# A nanobody and a carrier domain, substitution by substitution

Our target was a carrier domain-containing protein from an unclassified Pseudonocardia.

Target sequence: MATHAFPEAEAAIIALILDNNPELTTVDPGEDLIESRLIDSLQFVEVLAIIEDAIGHEVDVSRLTVNDFRSLDAIARTFFTNDVGASA

Starting nanobody, numbered sequentially: QVQLQESGGGLVQAGGSLRLSCAASGSSISDYDIGWYRQAPGKQRELVAHSFGATYALYADSVKGRFTISRDNAKNTVYLQMNSLKPEDTAVYYCNAVPKTRNRLSEPYWGQGTQVTVSS

Here is the predicted structure of the unmutated complex.
């Protein structure tokens, strides 16, 4: 598979989270990013920018729900048609 | 430290509306990300709406399109407008405030809750 859109976006999001949470070494793909407070209002904007760069268009947050954004797995399902990244 | 007090709960018929208030004291709500949670008897607490600063909000699937979180900084108050209420919305509703910060070690502050009961 030639596309790597989600793996690159995922790595960038993980790096952002780890940079802001030095006690962590990994981020569980199923972990609740909102209730665990691994992202806050500043990080939310940065995560959106990473996703938008990867998918090539702006994200309309008004169309999202908590479940669409709650974890790395949810982001993959919502924005990257599946984990094969072919939706580019 | 911020203190939060919810109000506006009560009994309402299905299809009706309520507006919950979360009045803050001790600090400005502009320094916090605000969430609304609910807990029905025998159920786990669930996130209903979360405000990322003043710009973005996310809602649970079950309330999207019916509930709206908003802020009034002049009154130091956060609201949850609940429209088209259903019996399954019956719960104690809590607001919480999380200081805007770059790590999850920040303590959240919780209100005491307000009961919402939606009759069929």
């Amino acid at each position: 598979m030639a596309t790597h859109a989600f793996p690159e976006a995922e790595a960038a999001i993980i790096a952002l989270i780890l940079d802001n949470n030095p006690e962590l070494t990994t981020v569980d793909p199923g972990e609740d990013l909102i209730e665990s407070r691994l992202i806050d209002s500043l990080q939310f904007v940065e995560v959106l920018a990473i996703i938008e760069d990867a998918i090539g268009h702006e994200v309309d947050v008004s169309r999202l729900t908590v479940n669409d954004f709650r974890s790395l797995d949810a982001i993959a399902r919502t924005f990257f048609t599946n984990d094969v990244g072919a939706s580019a | 430290q911020v203190q939060l007090q919810e109000s506006g709960g009560g009994l309402v018929q299905a299809g009706g509306s309520l507006r919950l208030s979360c009045a803050a004291s001790g600090s400005s709500i502009s320094d916090y990300d605000i969430g609304w949670y609910r807990q029905a008897p025998g159920k786990q607490r669930e996130l209903v709406a979360h405000s990322f600063g003043a710009t973005y909000a996310l809602y649970a699937d079950s309330v999207k399109g019916r509930f709206t979180i908003s802020r009034d900084n002049a009154k130091n108050t956060v609201y949850l407008q609940m429209n088209s209420l259903k019996p399954e919305d019956t719960a104690v509703y809590y607001c919480n405030a999380v200081p805007k910060t770059r790590n999850r070690l920040s303590e959240p502050y919780w209100g005491q809750g307000t009961q919402v009961t939606v009759s069929s």

None of these binders was made or tested; every structure and binding effect is a computed prediction.

## D33Y+H50V

The predicted effect of D33Y+H50V on target engagement was a large loss against the starting design, our initial template. In the binder's CDR1, D33 had hydrogen-bonded to target S41, including its backbone, while H50 in CDR2 rested against target I34. The mutant had no reliable pose. Tyrosine may have been a poor replacement for a compact hydrogen-bond acceptor, but valine could share the blame.

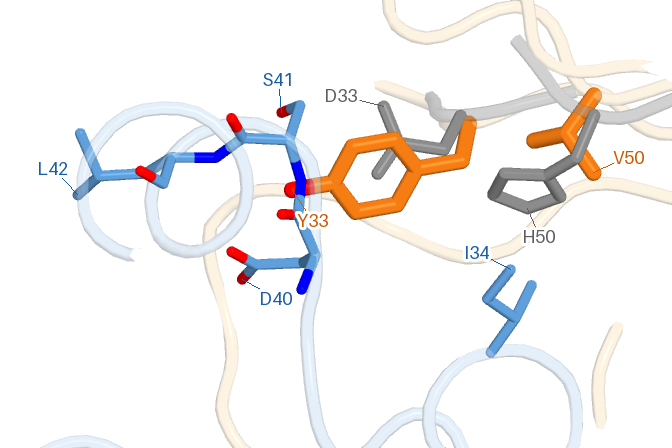
D33Y+H50V overlaid on the template's pose near target I34, D40, S41 and L42, with old side chains gray, new ones orange and target residues blue. The close-ups each come from a single predicted structure, whose polar contacts are dashed; the text counts only contacts that most of the models share.

## V98N

Carrying V98N, the binder was predicted to bind far better than the template. This CDR3 position lay against target R37 both before and after. A polar amide plausibly suited that charged neighbor better than valine did, although no new hydrogen bond appeared to explain the gain. This mutant became the template.

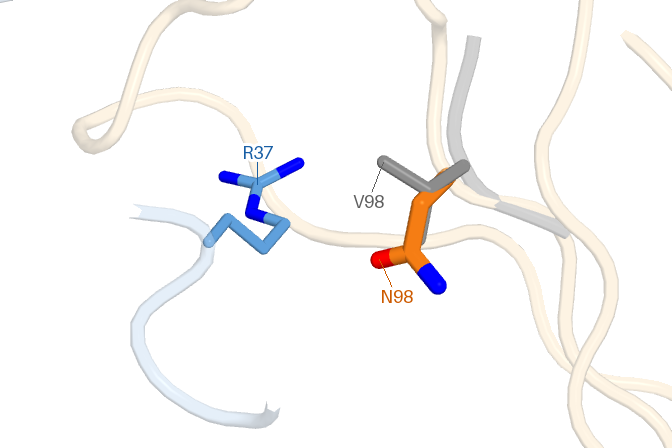
V98N beside target R37.

## T101G

With T101G, predicted binding went down sharply. The binder's T101, in CDR3, had made no consistent contact with the target, yet the glycine mutant could not be placed with confidence. The contacts offered no explanation.

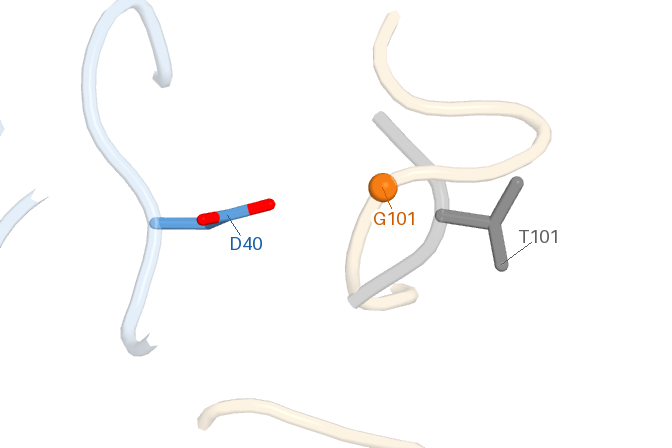
T101G superimposed on the template's pose near target D40.

## T101G+N103G

T101G+N103G left modelled engagement far below the template's. Neither CDR3 residue had held a steady contact, and again no dependable pose emerged. Since T101G alone had done the same, this told us little about N103G.

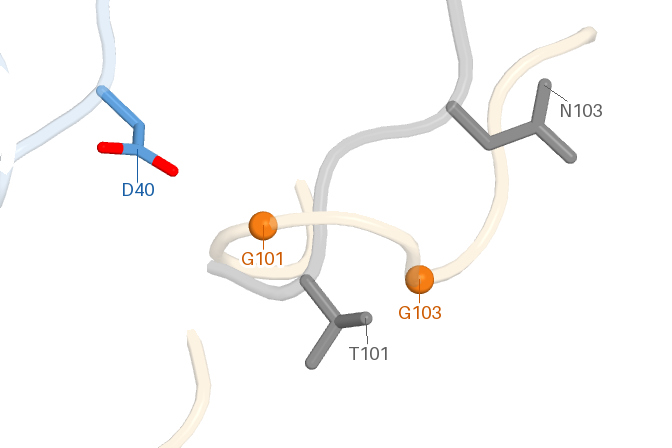
T101G+N103G superimposed on the template's pose near target D40.

## Y56R+Y59F

Bearing Y56R+Y59F, the binder was heavily impaired in predicted binding. In its CDR2, Y56 had covered a hydrophobic patch formed by target F44, V45, L48 and V61. Arginine kept only V61, adding a salt bridge to target E52 and a hydrogen bond to the backbone of target V59. Binder F59 preserved the tyrosine's backbone hydrogen bond to target V66.

The pose shifted: binder F52 moved toward target V45 and L48, binder H50 and F52 both left target I34, and binder D33 lost its bond to the target's S41 backbone. A salt bridge was probably poor compensation for the aromatic cover, though neither substitution was tried alone.

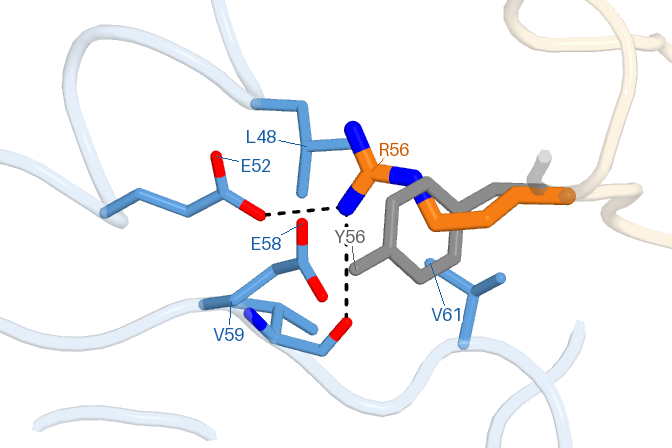
Y56R near target L48, E52, E58, V59 and V61, with the old binder overlaid on the new pose.

## N98T+K100I

On N98T+K100I, the prediction was that binding fell steeply. In CDR3, threonine still leaned on target R37, and isoleucine met target L42 where lysine had only grazed target D40 and S41. Binder R104 lost its backbone hydrogen bond to target R37. Given the earlier gain from asparagine, I would suspect its removal, but the two substitutions were not separated.

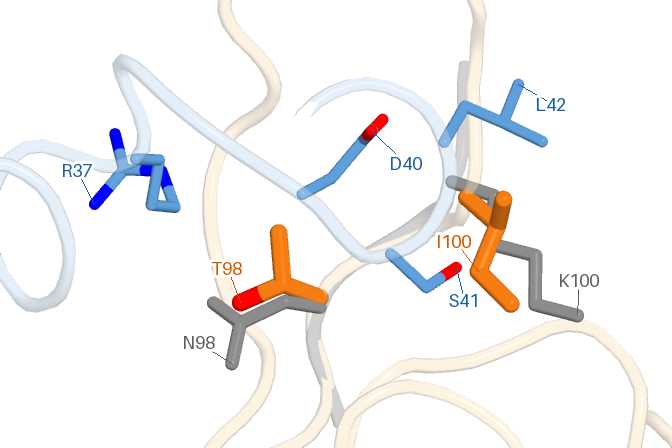
N98T+K100I with target R37, D40, S41 and L42.

## P108L

The effect of P108L was a reduction in predicted engagement. Proline and leucine at this CDR3 position both touched target R37, and binder N98, R104 and S106 even gained contacts with that arginine. So the contacts did not account for the loss; perhaps proline's rigidity had helped shape the loop.

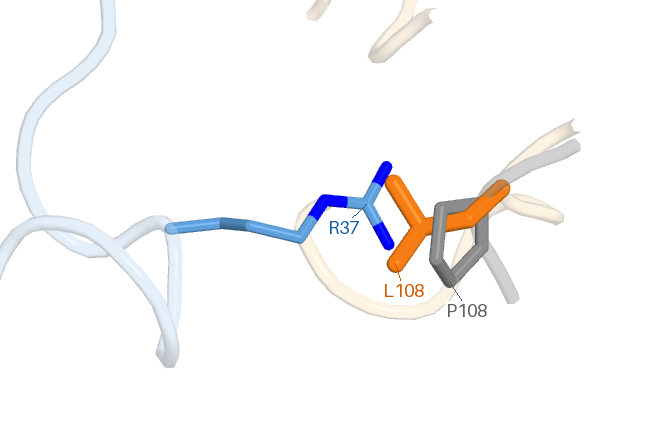
P108L beside target R37.

## E107W

Carrying E107W, the binder was expected to bind less well than the template. Glutamate and tryptophan alike only brushed target R37 from CDR3. The large ring gained no packing, and removing a negative charge near an arginine may have cost some attraction.

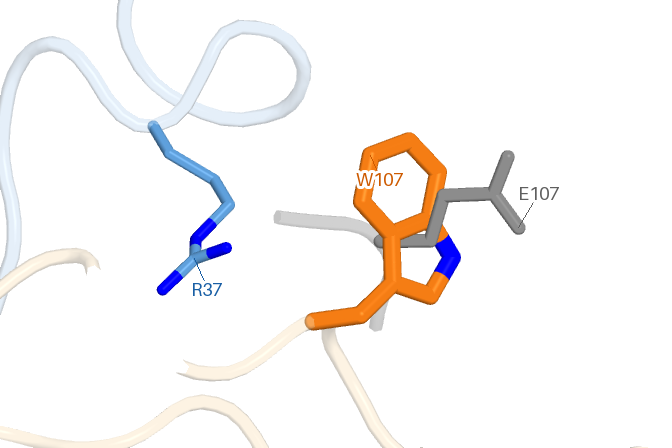
E107W near target R37.

## L58H+L105G

With L58H+L105G, computed binding dropped a long way. Binder L58, in CDR2, had nestled among target F44, L64, T65, V66 and F69, whereas L105 in CDR3 had no lasting contact. The mutant found no convincing pose. A polar ring in that greasy pocket was the likelier problem, although glycine could also have loosened CDR3.

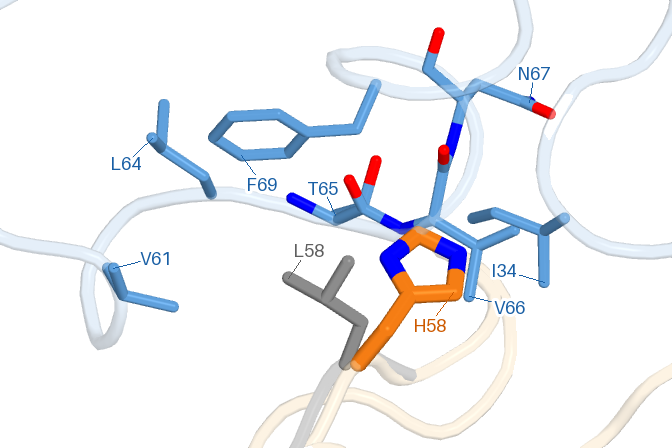
L58H overlaid on the template's pose among target I34, V61, L64, T65, V66, N67 and F69.

## Y59D+R104P

Y59D+R104P greatly reduced predicted engagement. Binder Y59 had paired its backbone with target V66. Binder R104, in CDR3, had lain against target N21 and L38 and hydrogen-bonded to S36 and R37. Neither replacement kept a steady contact, the pose moved, and the binder's framework K64 let go of target S62 and R63.

Proline lacks both arginine's reach and a backbone NH, so it plausibly disrupted that network. But contacts were lost at both positions, and either could have mattered.

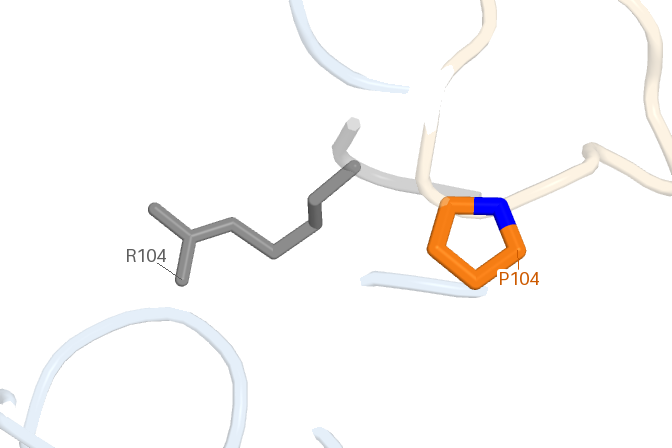
R104P, with the old binder overlaid on the new pose and no target residue close enough to draw.

## F52K

Bearing F52K, the binder was severely impaired in modelled binding. The CDR2 phenylalanine had sat against target I34, D40, S41 and F44; with lysine, the pose became uncertain. Here we had a single substitution, and it suggested that this site wanted a broad nonpolar surface, even with an aspartate nearby to attract a positive charge.

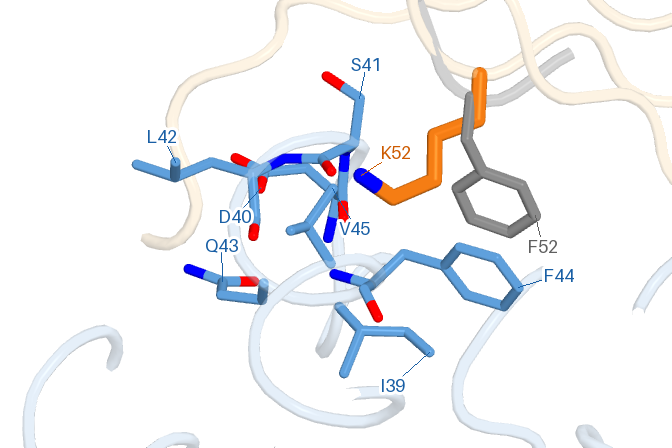
F52K superimposed on the template's pose beside target residues I39 through V45.

## L58N+P108Y

For L58N+P108Y, predicted binding went far down. Binder L58 had filled the pocket around target F44, V66 and F69, and binder P108 had rested on target R37. No trustworthy pose remained. This second polar replacement of L58 fitted a preference for hydrophobic packing, but position 108 had already proved sensitive on its own.

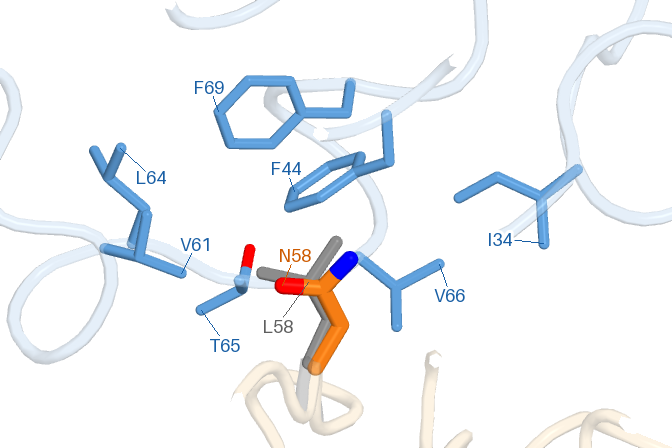
L58N overlaid on the template's pose among target I34, F44, V61, L64, T65, V66 and F69.

## T55R+L105K

The effect of T55R+L105K was an improvement in predicted engagement. Neither position, 55 in CDR2 or 105 in CDR3, contacted the target steadily before or after. Elsewhere, binder K100 gained a hydrogen bond to target S41, while binder R104 lost its backbone bond to target R37 and its packing on L38.

Added positive charge may have suited this acidic target, though the contacts gave no clear answer. The pair was carried forward as the template.

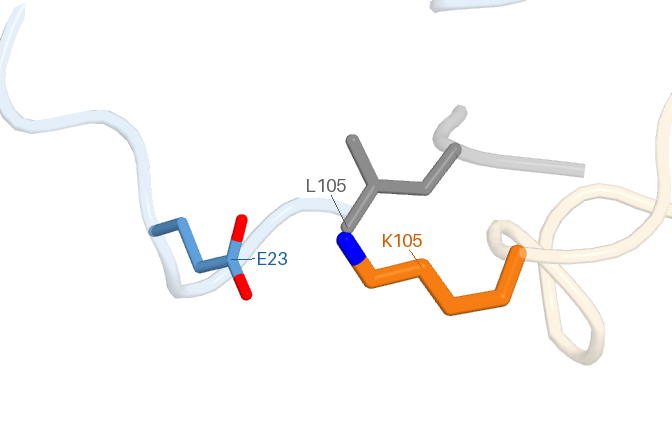
L105K near target E23.

## K100I+T101G

Carrying K100I+T101G, the binder improved on the template in predicted binding. Binder position 100 traded its hydrogen bond to target S41 for hydrophobic contact with L42. In this template, T101 had come to touch target D40 and bond to it through the backbone; glycine kept that bond without the packing.

Notice that both substitutions had appeared in much poorer mutants. Their value apparently depended on each other or on the surrounding sequence. This mutant took over as the template.

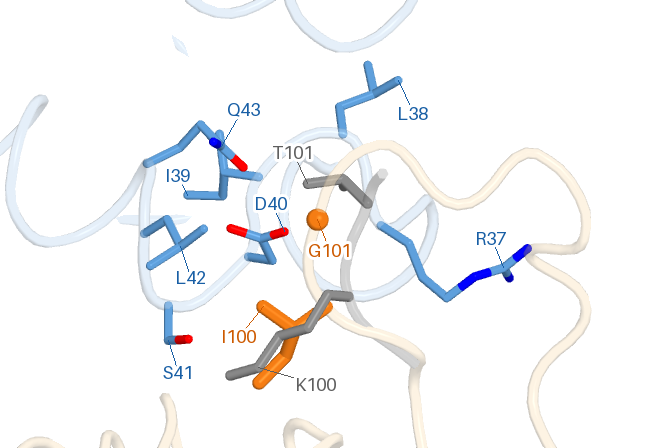
K100I+T101G alongside target residues R37 through Q43.

## N98V+I100K

With N98V+I100K, expected binding declined sharply. These substitutions restored two starting CDR3 residues. Valine still touched target R37, but lysine gave up target L42 and scarcely reached D40 and S41. Binder L58 gained contact with target F44, to no avail. The result supported N98 and I100 together, without telling us their separate shares.

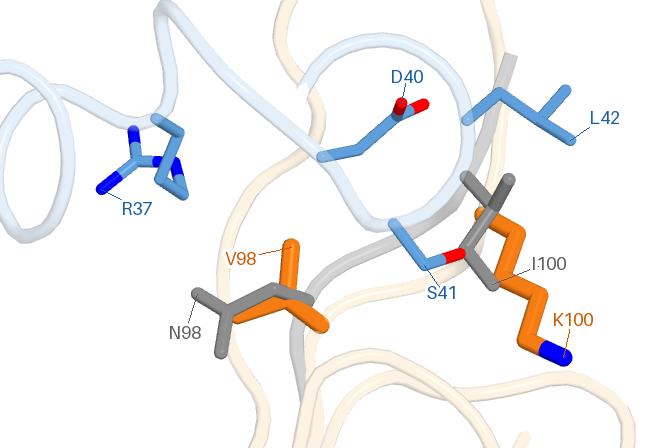
N98V+I100K with target R37, D40, S41 and L42.

## D33H+G101D

D33H+G101D brought a large reduction in computed engagement, and the pose could no longer be trusted. Binder D33 had hydrogen-bonded to target S41 despite sitting near the like-charged target D40, to which binder G101 made a backbone bond. Histidine may have forfeited the serine bonds, while the new aspartate may have been repelled by D40.

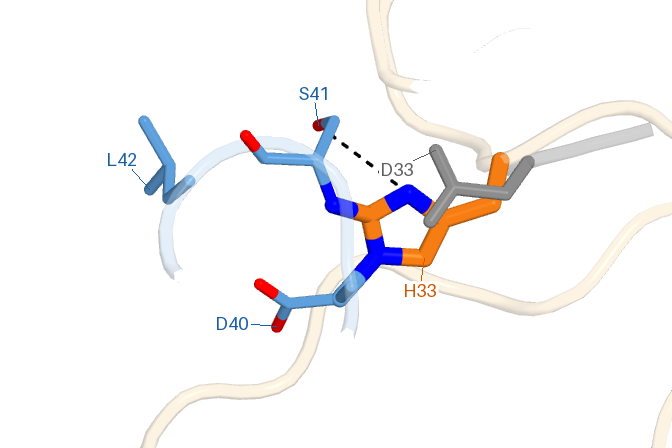
D33H superimposed on the template's pose near target D40, S41 and L42.

## R102G+N103G

Bearing R102G+N103G, the binder was predicted to bind better than the template. In CDR3, R102 had only skimmed target N20, and N103 had no regular partner. The glycines themselves made just glancing contacts, around target N20, N21, S36, R37 and D40.

Their neighbor R104, however, gained a backbone hydrogen bond to target N21, packing on L24 and a salt bridge with E31. The more flexible loop probably let that arginine settle in. This mutant became the template.

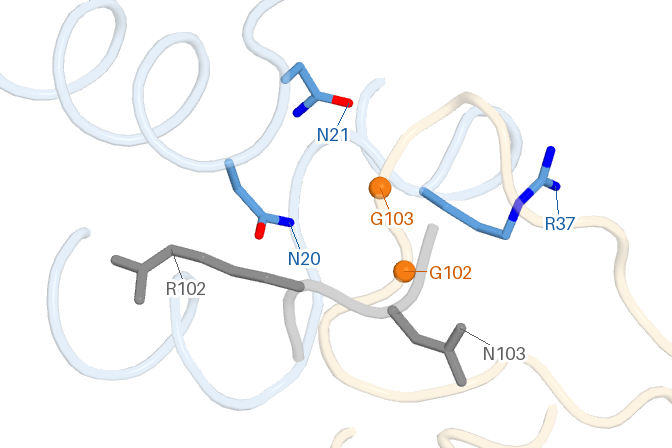
R102G+N103G near target N20, N21 and R37, with the old binder overlaid on the new pose.

## G53Q+Y59W

For G53Q+Y59W, predicted binding went down. In CDR2, glutamine pressed on target S41, which glycine had hardly reached, and tryptophan retained the backbone bond to target V66. Binder L47 gained target R70, but binder F52 lost target I34 and I39, and binder K64 lost target T65. The extra bulk may have disturbed existing packing, with neither substitution singled out.

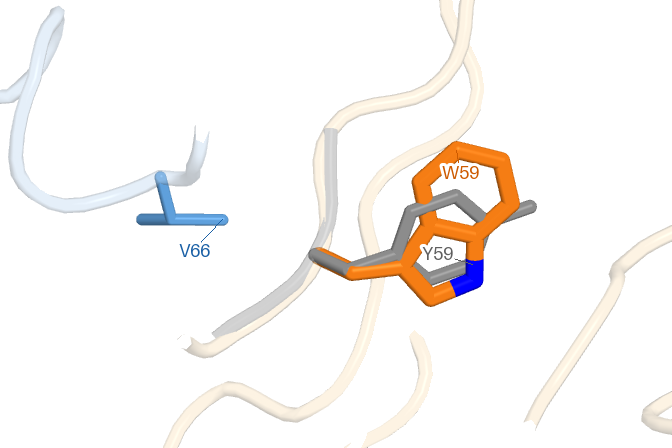
Y59W beside target V66.

## What this target wanted from a binder

The best design overall was the template reached with R102G+N103G. It carried T55R+V98N+K100I+T101G+R102G+N103G+L105K, had a confidently modelled interface, and was predicted to bind far better than the starting nanobody.

Final sequence: QVQLQESGGGLVQAGGSLRLSCAASGSSISDYDIGWYRQAPGKQRELVAHSFGARYALYADSVKGRFTISRDNAKNTVYLQMNSLKPEDTAVYYCNANPIGGGRKSEPYWGQGTQVTVSS

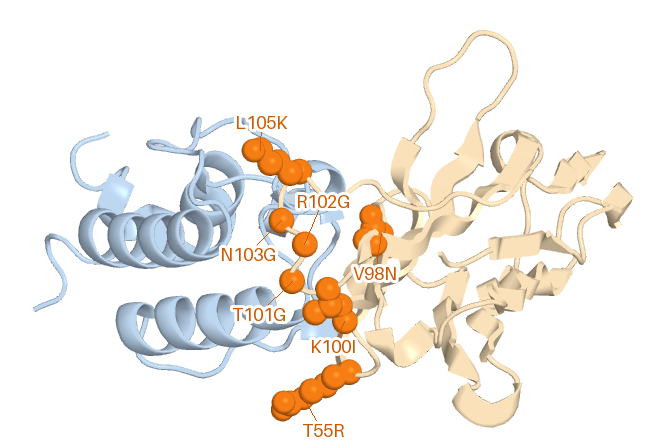
The whole final complex, with the target pale blue, the binder pale orange and side chains that differ from the start as orange spheres.

The predictions favored keeping a hydrophobic CDR2: aromatic F52 against target I34, I39 and F44, aromatic Y56 over F44, L48 and V61, and aliphatic L58 beside V66 and F69. Around that core, they favored the binder's compact D33 bonding to target S41 and its Y59 backbone pairing with target V66. Framework Y37 and L47 against target E35, and D61 and K64 around target T65, also contributed contacts but were never varied.

In CDR3, the predictions favored asparagine at 98 and proline at 108 against target R37, with E107 retained nearby. They also favored hydrophobic I100 on target L42, glycines at 101 to 103, and R104 reaching target E31. The positive pair R55 and K105 helped together, and K105 ended up against target E23.

What the predictions discouraged was charge or polarity in the hydrophobic core, and added bulk at binder positions 107 and 108. The glycines came with a caution: G101 was unfavorable alone in an earlier template and favored only later, alongside I100. And extra contacts, as P108L showed, did not guarantee better predicted binding.